The target is a STAS domain-containing protein from Telmatospirillum.

Target sequence: MDFEIKDFGGASELWLRGRLTFDANVTFRTIFETLGKKHGQRITADISGLDFIDSAGLGMLLLLKEASGDRLTLRSPRGQVNRLLSACHFHTIVPVTDWGDAAMEAGRDSRMCPAPGL

Starting nanobody, numbered sequentially: DVQLVESGGGLVQPGGSLRLSCAASGRTLSTNDVGWFRQAPGKAREFVVAILPRGGTIDAVSLEGRFTISRDNAKNTVYLQINSLRPEDTAVYYCASTSRGPTNRYSFFLFIDYWGQGTLVTVSS

In silico complex, binder last:
Amino acid sequence: MDFEIKDFGGASELWLRGRLTFDANVTFRTIFETLGKKHGQRITADISGLDFIDSAGLGMLLLLKEASGDRLTLRSPRGQVNRLLSACHFHTIVPVTDWGDAAMEAGRDSRMCPAPGL
Amino acid sequence: DVQLVESGGGLVQPGGSLRLSCAASGRTLSTNDVGWFRQAPGKAREFVVAILPRGGTIDAVSLEGRFTISRDNAKNTVYLQINSLRPEDTAVYYCASTSRGPTNRYSFFLFIDYWGQGTLVTVSS
Repeated sequence: MDFEIKDFGGASELWLRGRLTFDANVTFRTIFETLGKKHGQRITADISGLDFIDSAGLGMLLLLKEASGDRLTLRSPRGQVNRLLSACHFHTIVPVTDWGDAAMEAGRDSRMCPAPGL
Repeated sequence: DVQLVESGGGLVQPGGSLRLSCAASGRTLSTNDVGWFRQAPGKAREFVVAILPRGGTIDAVSLEGRFTISRDNAKNTVYLQINSLRPEDTAVYYCASTSRGPTNRYSFFLFIDYWGQGTLVTVSS
């Protein structure tokens, strides 16, 4: 998994490429620590370059949301990533842009997602 | 020194069930996130399920709830119940724990520093 961070003096863009799975944890820890220094700065994560995400990857995005002071937005999910975020209704937790209304599905089984738990 | 020791692996038939154990020494599991991972031959290590100190769980999206984690704090042991076993569940199963207490439910994925040696589960037709 590869990344690039672009700093715009009050907001950051994070560009992700490849696979966001548990194997990316070391790389993602670097991202998390780097963006955490910006103390709740708005973060846009462009995920158009991700071709796969799993439950660990979704959990890592939620940690990043917390580090941003709940100011994380995901942009341009594609393929499997789009389908997983849609099935999980992930947009109800983290705003998602540029993926269309077909992602809004009522009544889906949320057990496929890292639920917030009890 | 922290040690995590998995046990309970073996050969099972498809559709069967198996219970894995992870016993810890040198560290109390009750105050840390604990989880299970697996690695099939020729594949990357994959997250299965985790349990948080207060009993909440995190399940892998792809495993359809067939894997249940529980904890026995008196025995400093975490269990993985695997049901409806399939040939694709054949893997080495690893217990893992964080190096620090939880900060939120997802910190598990970034801060694992303790791993067991693994226990082999083989599901054969």

All structures and binding effects here are computed rather than measured, and may be mistaken.

## Step 1

F109I + L110F, in the binder's CDR3, is predicted to be harmful. Originally, F109 rests against target A56, G59 and M60, while L110 sits among target N25, F28, R29, F32, M60 and L63. The variant cannot be placed reliably. Both positions stay hydrophobic, so shape may matter as well. The starting design remains the reference.

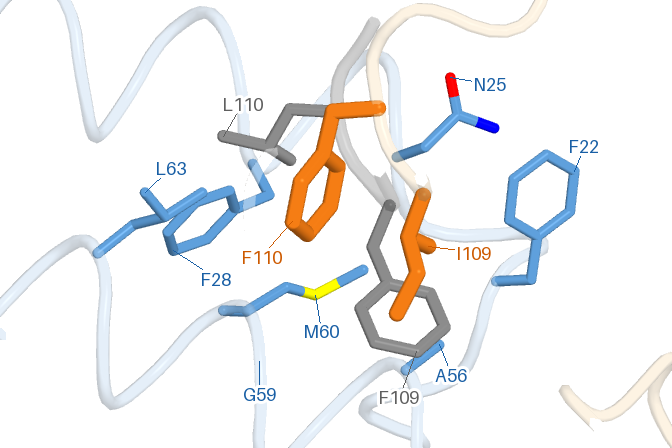
F109I + L110F near target F28, A56 and M60, with old side chains gray, new ones orange and target residues blue. The close-ups each come from a single predicted structure, whose polar contacts are dashed; the text counts only contacts that most of the models share.

## Step 2

With R105Y + L110Q, also in CDR3, the modelled interaction gets weaker. Binder R105 only grazes the target's tail, whereas L110 occupies a largely hydrophobic site that probably suits a polar amide poorly. No dependable pose emerges to check this, and both mutations are dropped.

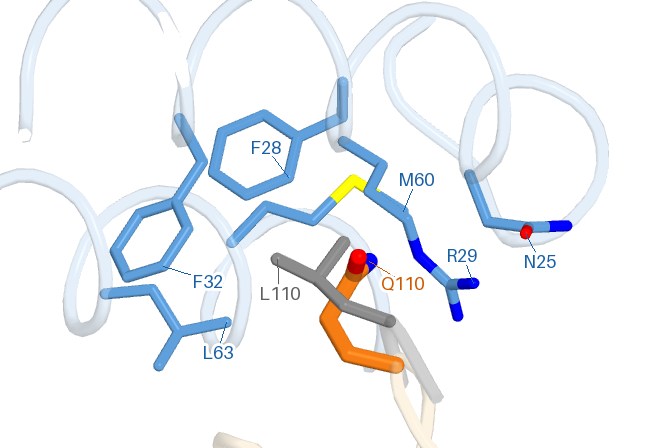
L110Q beside target F28, F32, M60 and L63.

## Step 3

The single CDR3 mutation Y106W is predicted to be helpful. Tryptophan keeps tyrosine's contacts with target G59, L62 and L63 and adds P116. Glycine has no side chain, so target G59 plausibly leaves room for a broad ring to lie against the helix. This becomes the reference.

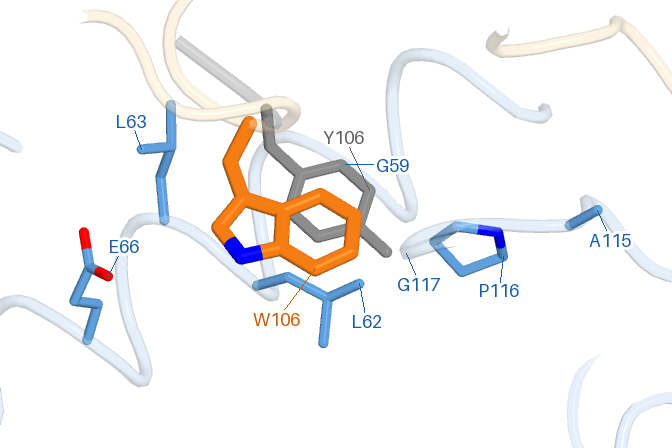
Y106W with target G59, L62, L63 and P116.

## Step 4

P53R + F111Y, in CDR2 and CDR3 respectively, makes the modelled interaction stronger. Binder position 53 has no lasting target contact either way. Y111 still leans on target R29, and its hydroxyl adds a hydrogen bond to target E33. That bond is a plausible contributor, though binder F109 also gains a backbone hydrogen bond to target N25. Both mutations carry forward.

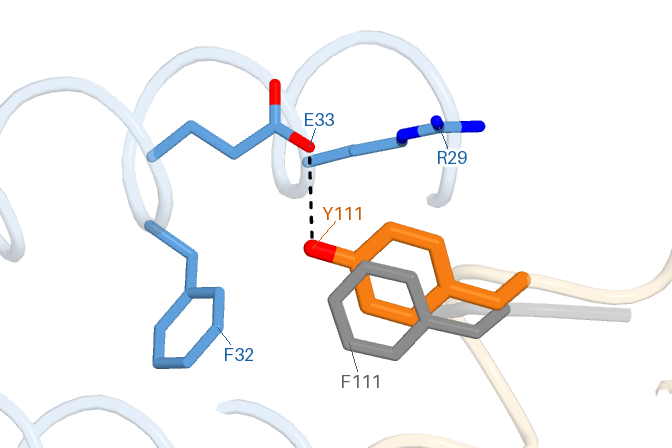
F111Y next to target R29, F32 and E33.

## Step 5

R100N + R105Y, in CDR3, is predicted to be harmful. Asparagine removes a positive charge near target R29, which should ease repulsion. However, Y105 trades arginine's hydrogen bond to the backbone of target P116 for contact with G117, and binder F109 loses its bond to target N25. These losses may outweigh the relief, and the reference stands.

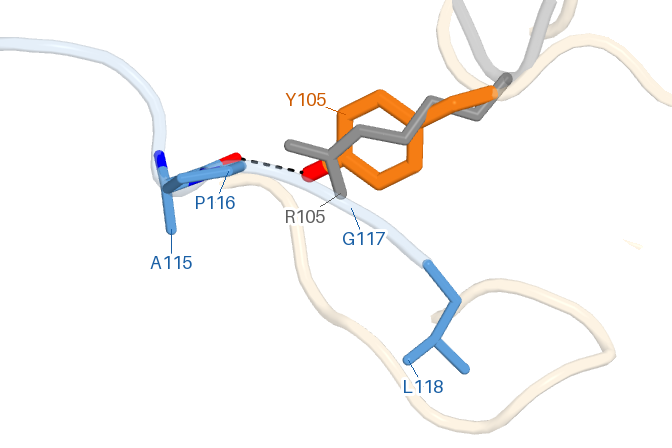
R105Y alongside target A115, P116, G117 and L118.

## Step 6

The modelled interaction gets stronger with S107K + F109M. In CDR3, the short S107 scarcely reaches target L63. Lysine lays its hydrocarbon stem against target F32 and L63 and forms a salt bridge with E66, suiting both the oily patch and its acidic edge. The flexible M109 keeps the contacts with target N25, A56 and M60 and adds F22. The pose also shifts, so credit cannot be divided. The pair joins the reference.

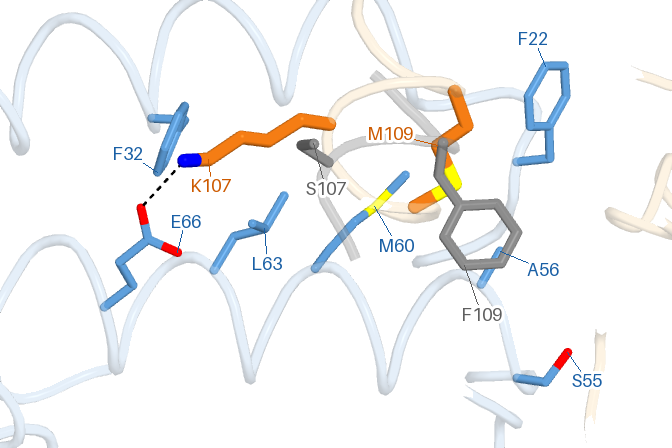
S107K + F109M among target F22, F32, M60, L63 and E66.

## Step 7

R105H + K107L makes the modelled interaction much weaker. Binder position 105 just brushes the target's tail before and after. L107 preserves the contacts with target F32 and L63 but cannot form the salt bridge to E66, suggesting that hydrophobic contact alone is insufficient here. Neither mutation is kept.

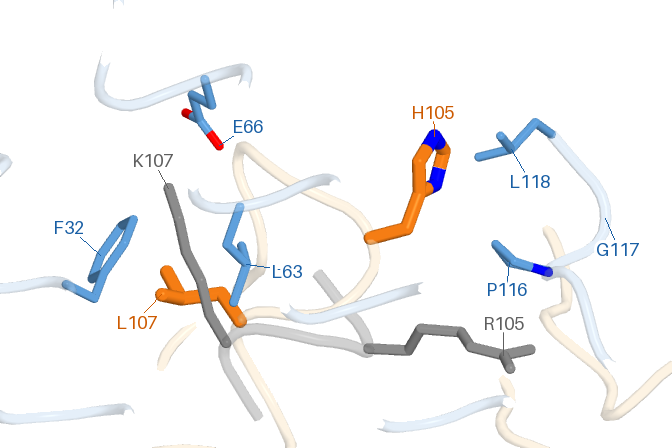
R105H + K107L with target F32, L63, E66, G117 and L118.

## Step 8

Two CDR3 mutations, N104S + I112V, are predicted to be helpful. The smaller side chains give up contacts: position 104 its faint ones with target L63 and E66, and position 112 its contact with target F22. Binder L110 also loses its backbone hydrogen bond to target R29. The contacts do not explain the gain, but this is the new reference.

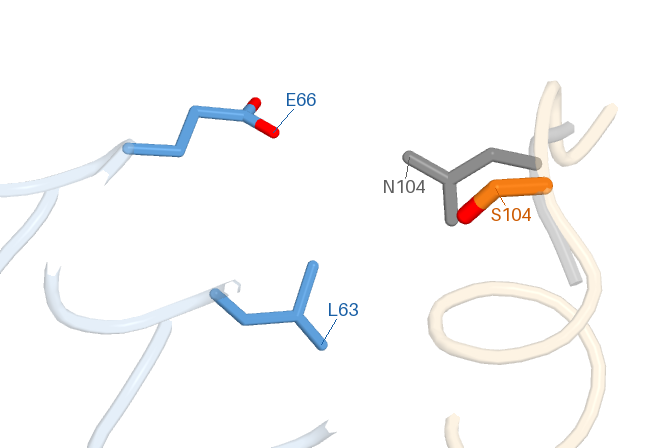
N104S near target L63 and E66.

## Step 9

R100Q + W106I + Y111L is predicted to be very harmful. It removes two aromatic rings from the binder: W106, now against target S55, G59 and L63, and Y111, against target R29 and E33. Smaller aliphatic groups may cover these surfaces poorly, outweighing any reduced repulsion at position 100. Without a reliable pose, this remains conjecture. The reference is unchanged.

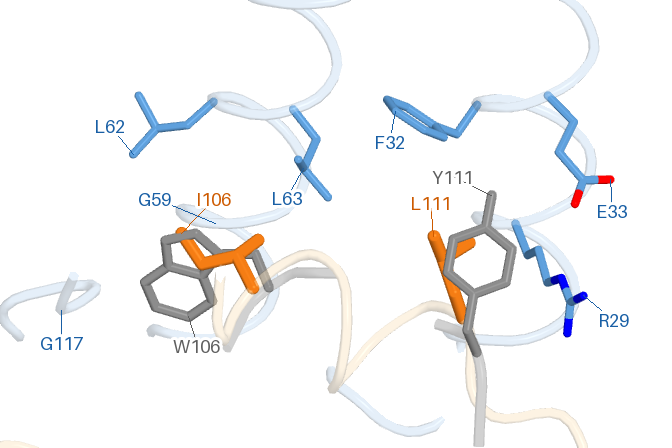
W106I + Y111L with target R29, E33, G59 and L63.

## Step 10

With R100E + K107N, the modelled interaction gets far weaker. Binder E100 turns a like-charge encounter with target R29 into a salt bridge. But the short, neutral N107 loses the bridge to target E66 and hardly reaches F32 and L63. As in step 7, losing lysine accompanies a large setback, and the pair is discarded.

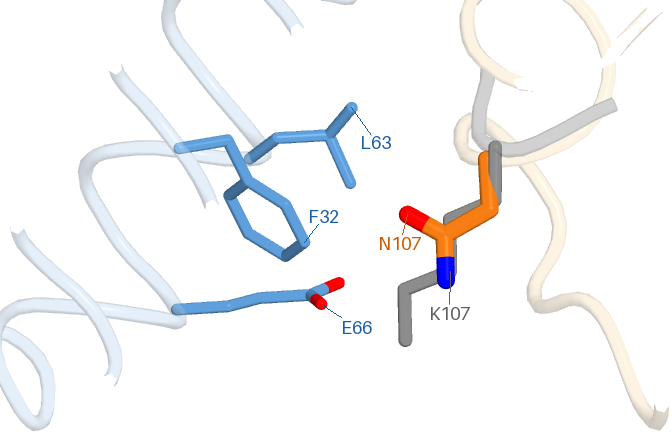
K107N facing target F32, L63 and E66.

## Step 11

G101D + R105Q + L110I, all in CDR3, is predicted to be helpful. Binder positions 101 and 105 make no persistent target contact before or after. I110 touches the same target residues as leucine and restores the backbone hydrogen bond to R29. Binder D113 gains a salt bridge to target R29, while Y111 lets go of target E33. A better grip on R29 may explain the gain. All three enter the reference.

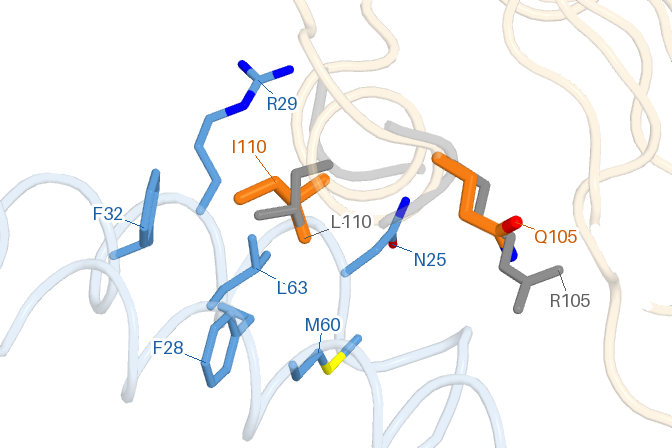
R105Q + L110I, with target N25, F28, R29, F32 and L63.

## Step 12

Restoring two original residues, W106Y + I110L, makes the modelled interaction weaker. Y106 keeps target G59 and L63 but loses S55, consistent with the advantage of the larger ring in step 3. L110 matches isoleucine's contacts. Binder Y111 regains its bond to target E33, but D113 loses its bridge to target R29. The reference keeps W106 and I110.

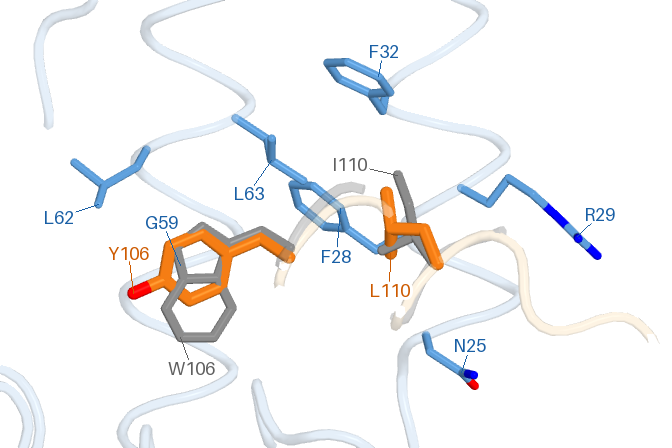
W106Y + I110L near target F28, R29, G59 and L63.

## Step 13

The CDR3 combination K107R + I110D + D113G is predicted to be strongly harmful. The binder adopts a different pose, with R107 pairing with target D2, D110 pairing with target R17, and G113 making no stable contact. Burying aspartate beside target F28 and F32 would be costly and may drive the move, so this says little about arginine alone at 107. The mutations are dropped.

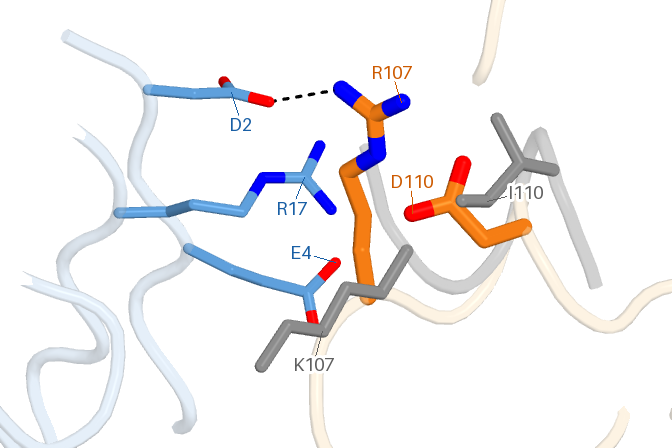
K107R + I110D near target D2, E4 and R17, with the old binder laid onto the new pose.

## Step 14

K107S + M109D leaves the modelled interaction much weaker. Serine is too short to replace lysine's contacts with target F32 and E66. Aspartate would put a charge where methionine meets the nonpolar target residues F22, A56 and M60. Either could contribute, and no trustworthy pose is found. The reference holds.

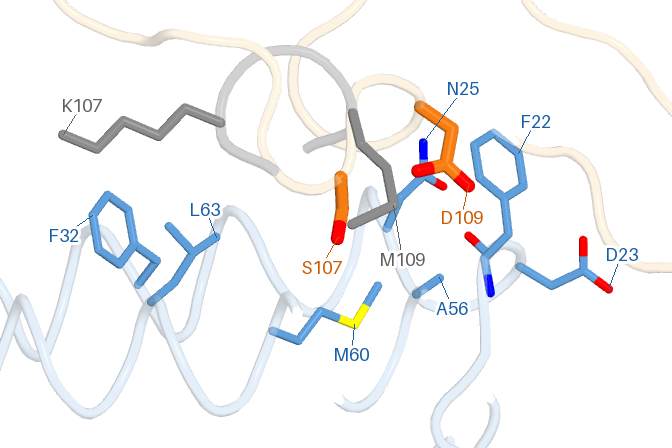
K107S + M109D near target F22, F32, A56 and M60, with the variant laid onto the earlier pose.

## Step 15

W106N + M109S is predicted to be harmful. Binder N106 still touches target G59 and L63 but loses S55. S109 gives up target F22, A56 and M60, along with the backbone hydrogen bond to N25. Small polar side chains probably leave too much hydrophobic surface uncovered, and neither is retained.

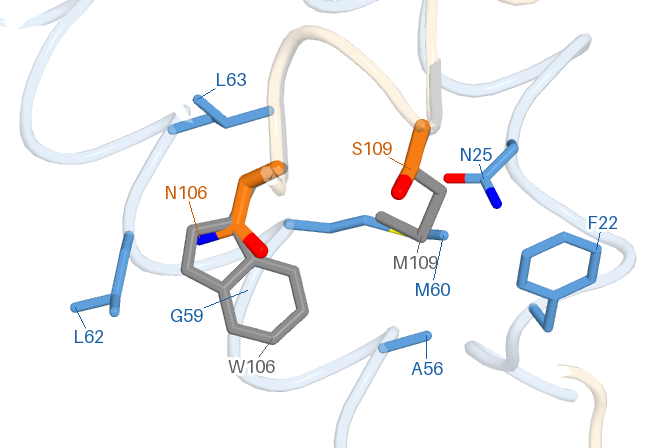
W106N + M109S among target F22, N25, A56, G59, M60 and L63.

## What the predictions favor

The best design comes from step 11, with a confidently modelled interface and a predicted interaction much stronger than at the start.

Final sequence: DVQLVESGGGLVQPGGSLRLSCAASGRTLSTNDVGWFRQAPGKAREFVVAILRRGGTIDAVSLEGRFTISRDNAKNTVYLQINSLRPEDTAVYYCASTSRDPTSQWKFMIYVDYWGQGTLVTVSS

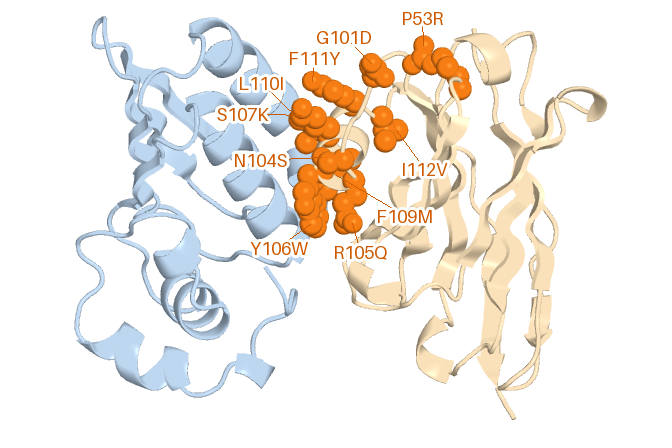
The final complex, with the target pale blue, the binder pale orange and side chains that differ from the start as orange spheres.

The predictions favor a CDR3 that covers the target's hydrophobic helical surface and pairs with the charges around it. Binder position 106 prefers a broad ring, tryptophan, over target G59 and L63. Position 107 favors lysine, long enough to cross target F32 and reach E66. Positions 109 and 110 suit nonpolar side chains of suitable shape: methionine against target F22, A56 and M60, and isoleucine among F28, F32 and L63. Apart from Y106W, these preferences are inferred from combined mutations.

Target R29 receives backbone hydrogen bonds from binder residues 110 to 112, contact from the Y111 ring and a salt bridge from D113. Binder R100 stays near that like charge but pairs with target E33 in the final model. Framework residues F37, R45 and W115 cover target F22.

The predictions argue against polar or charged residues at 109 and 110, giving up the rings at 106 and 111, and sacrificing K107, even when a new salt bridge forms elsewhere.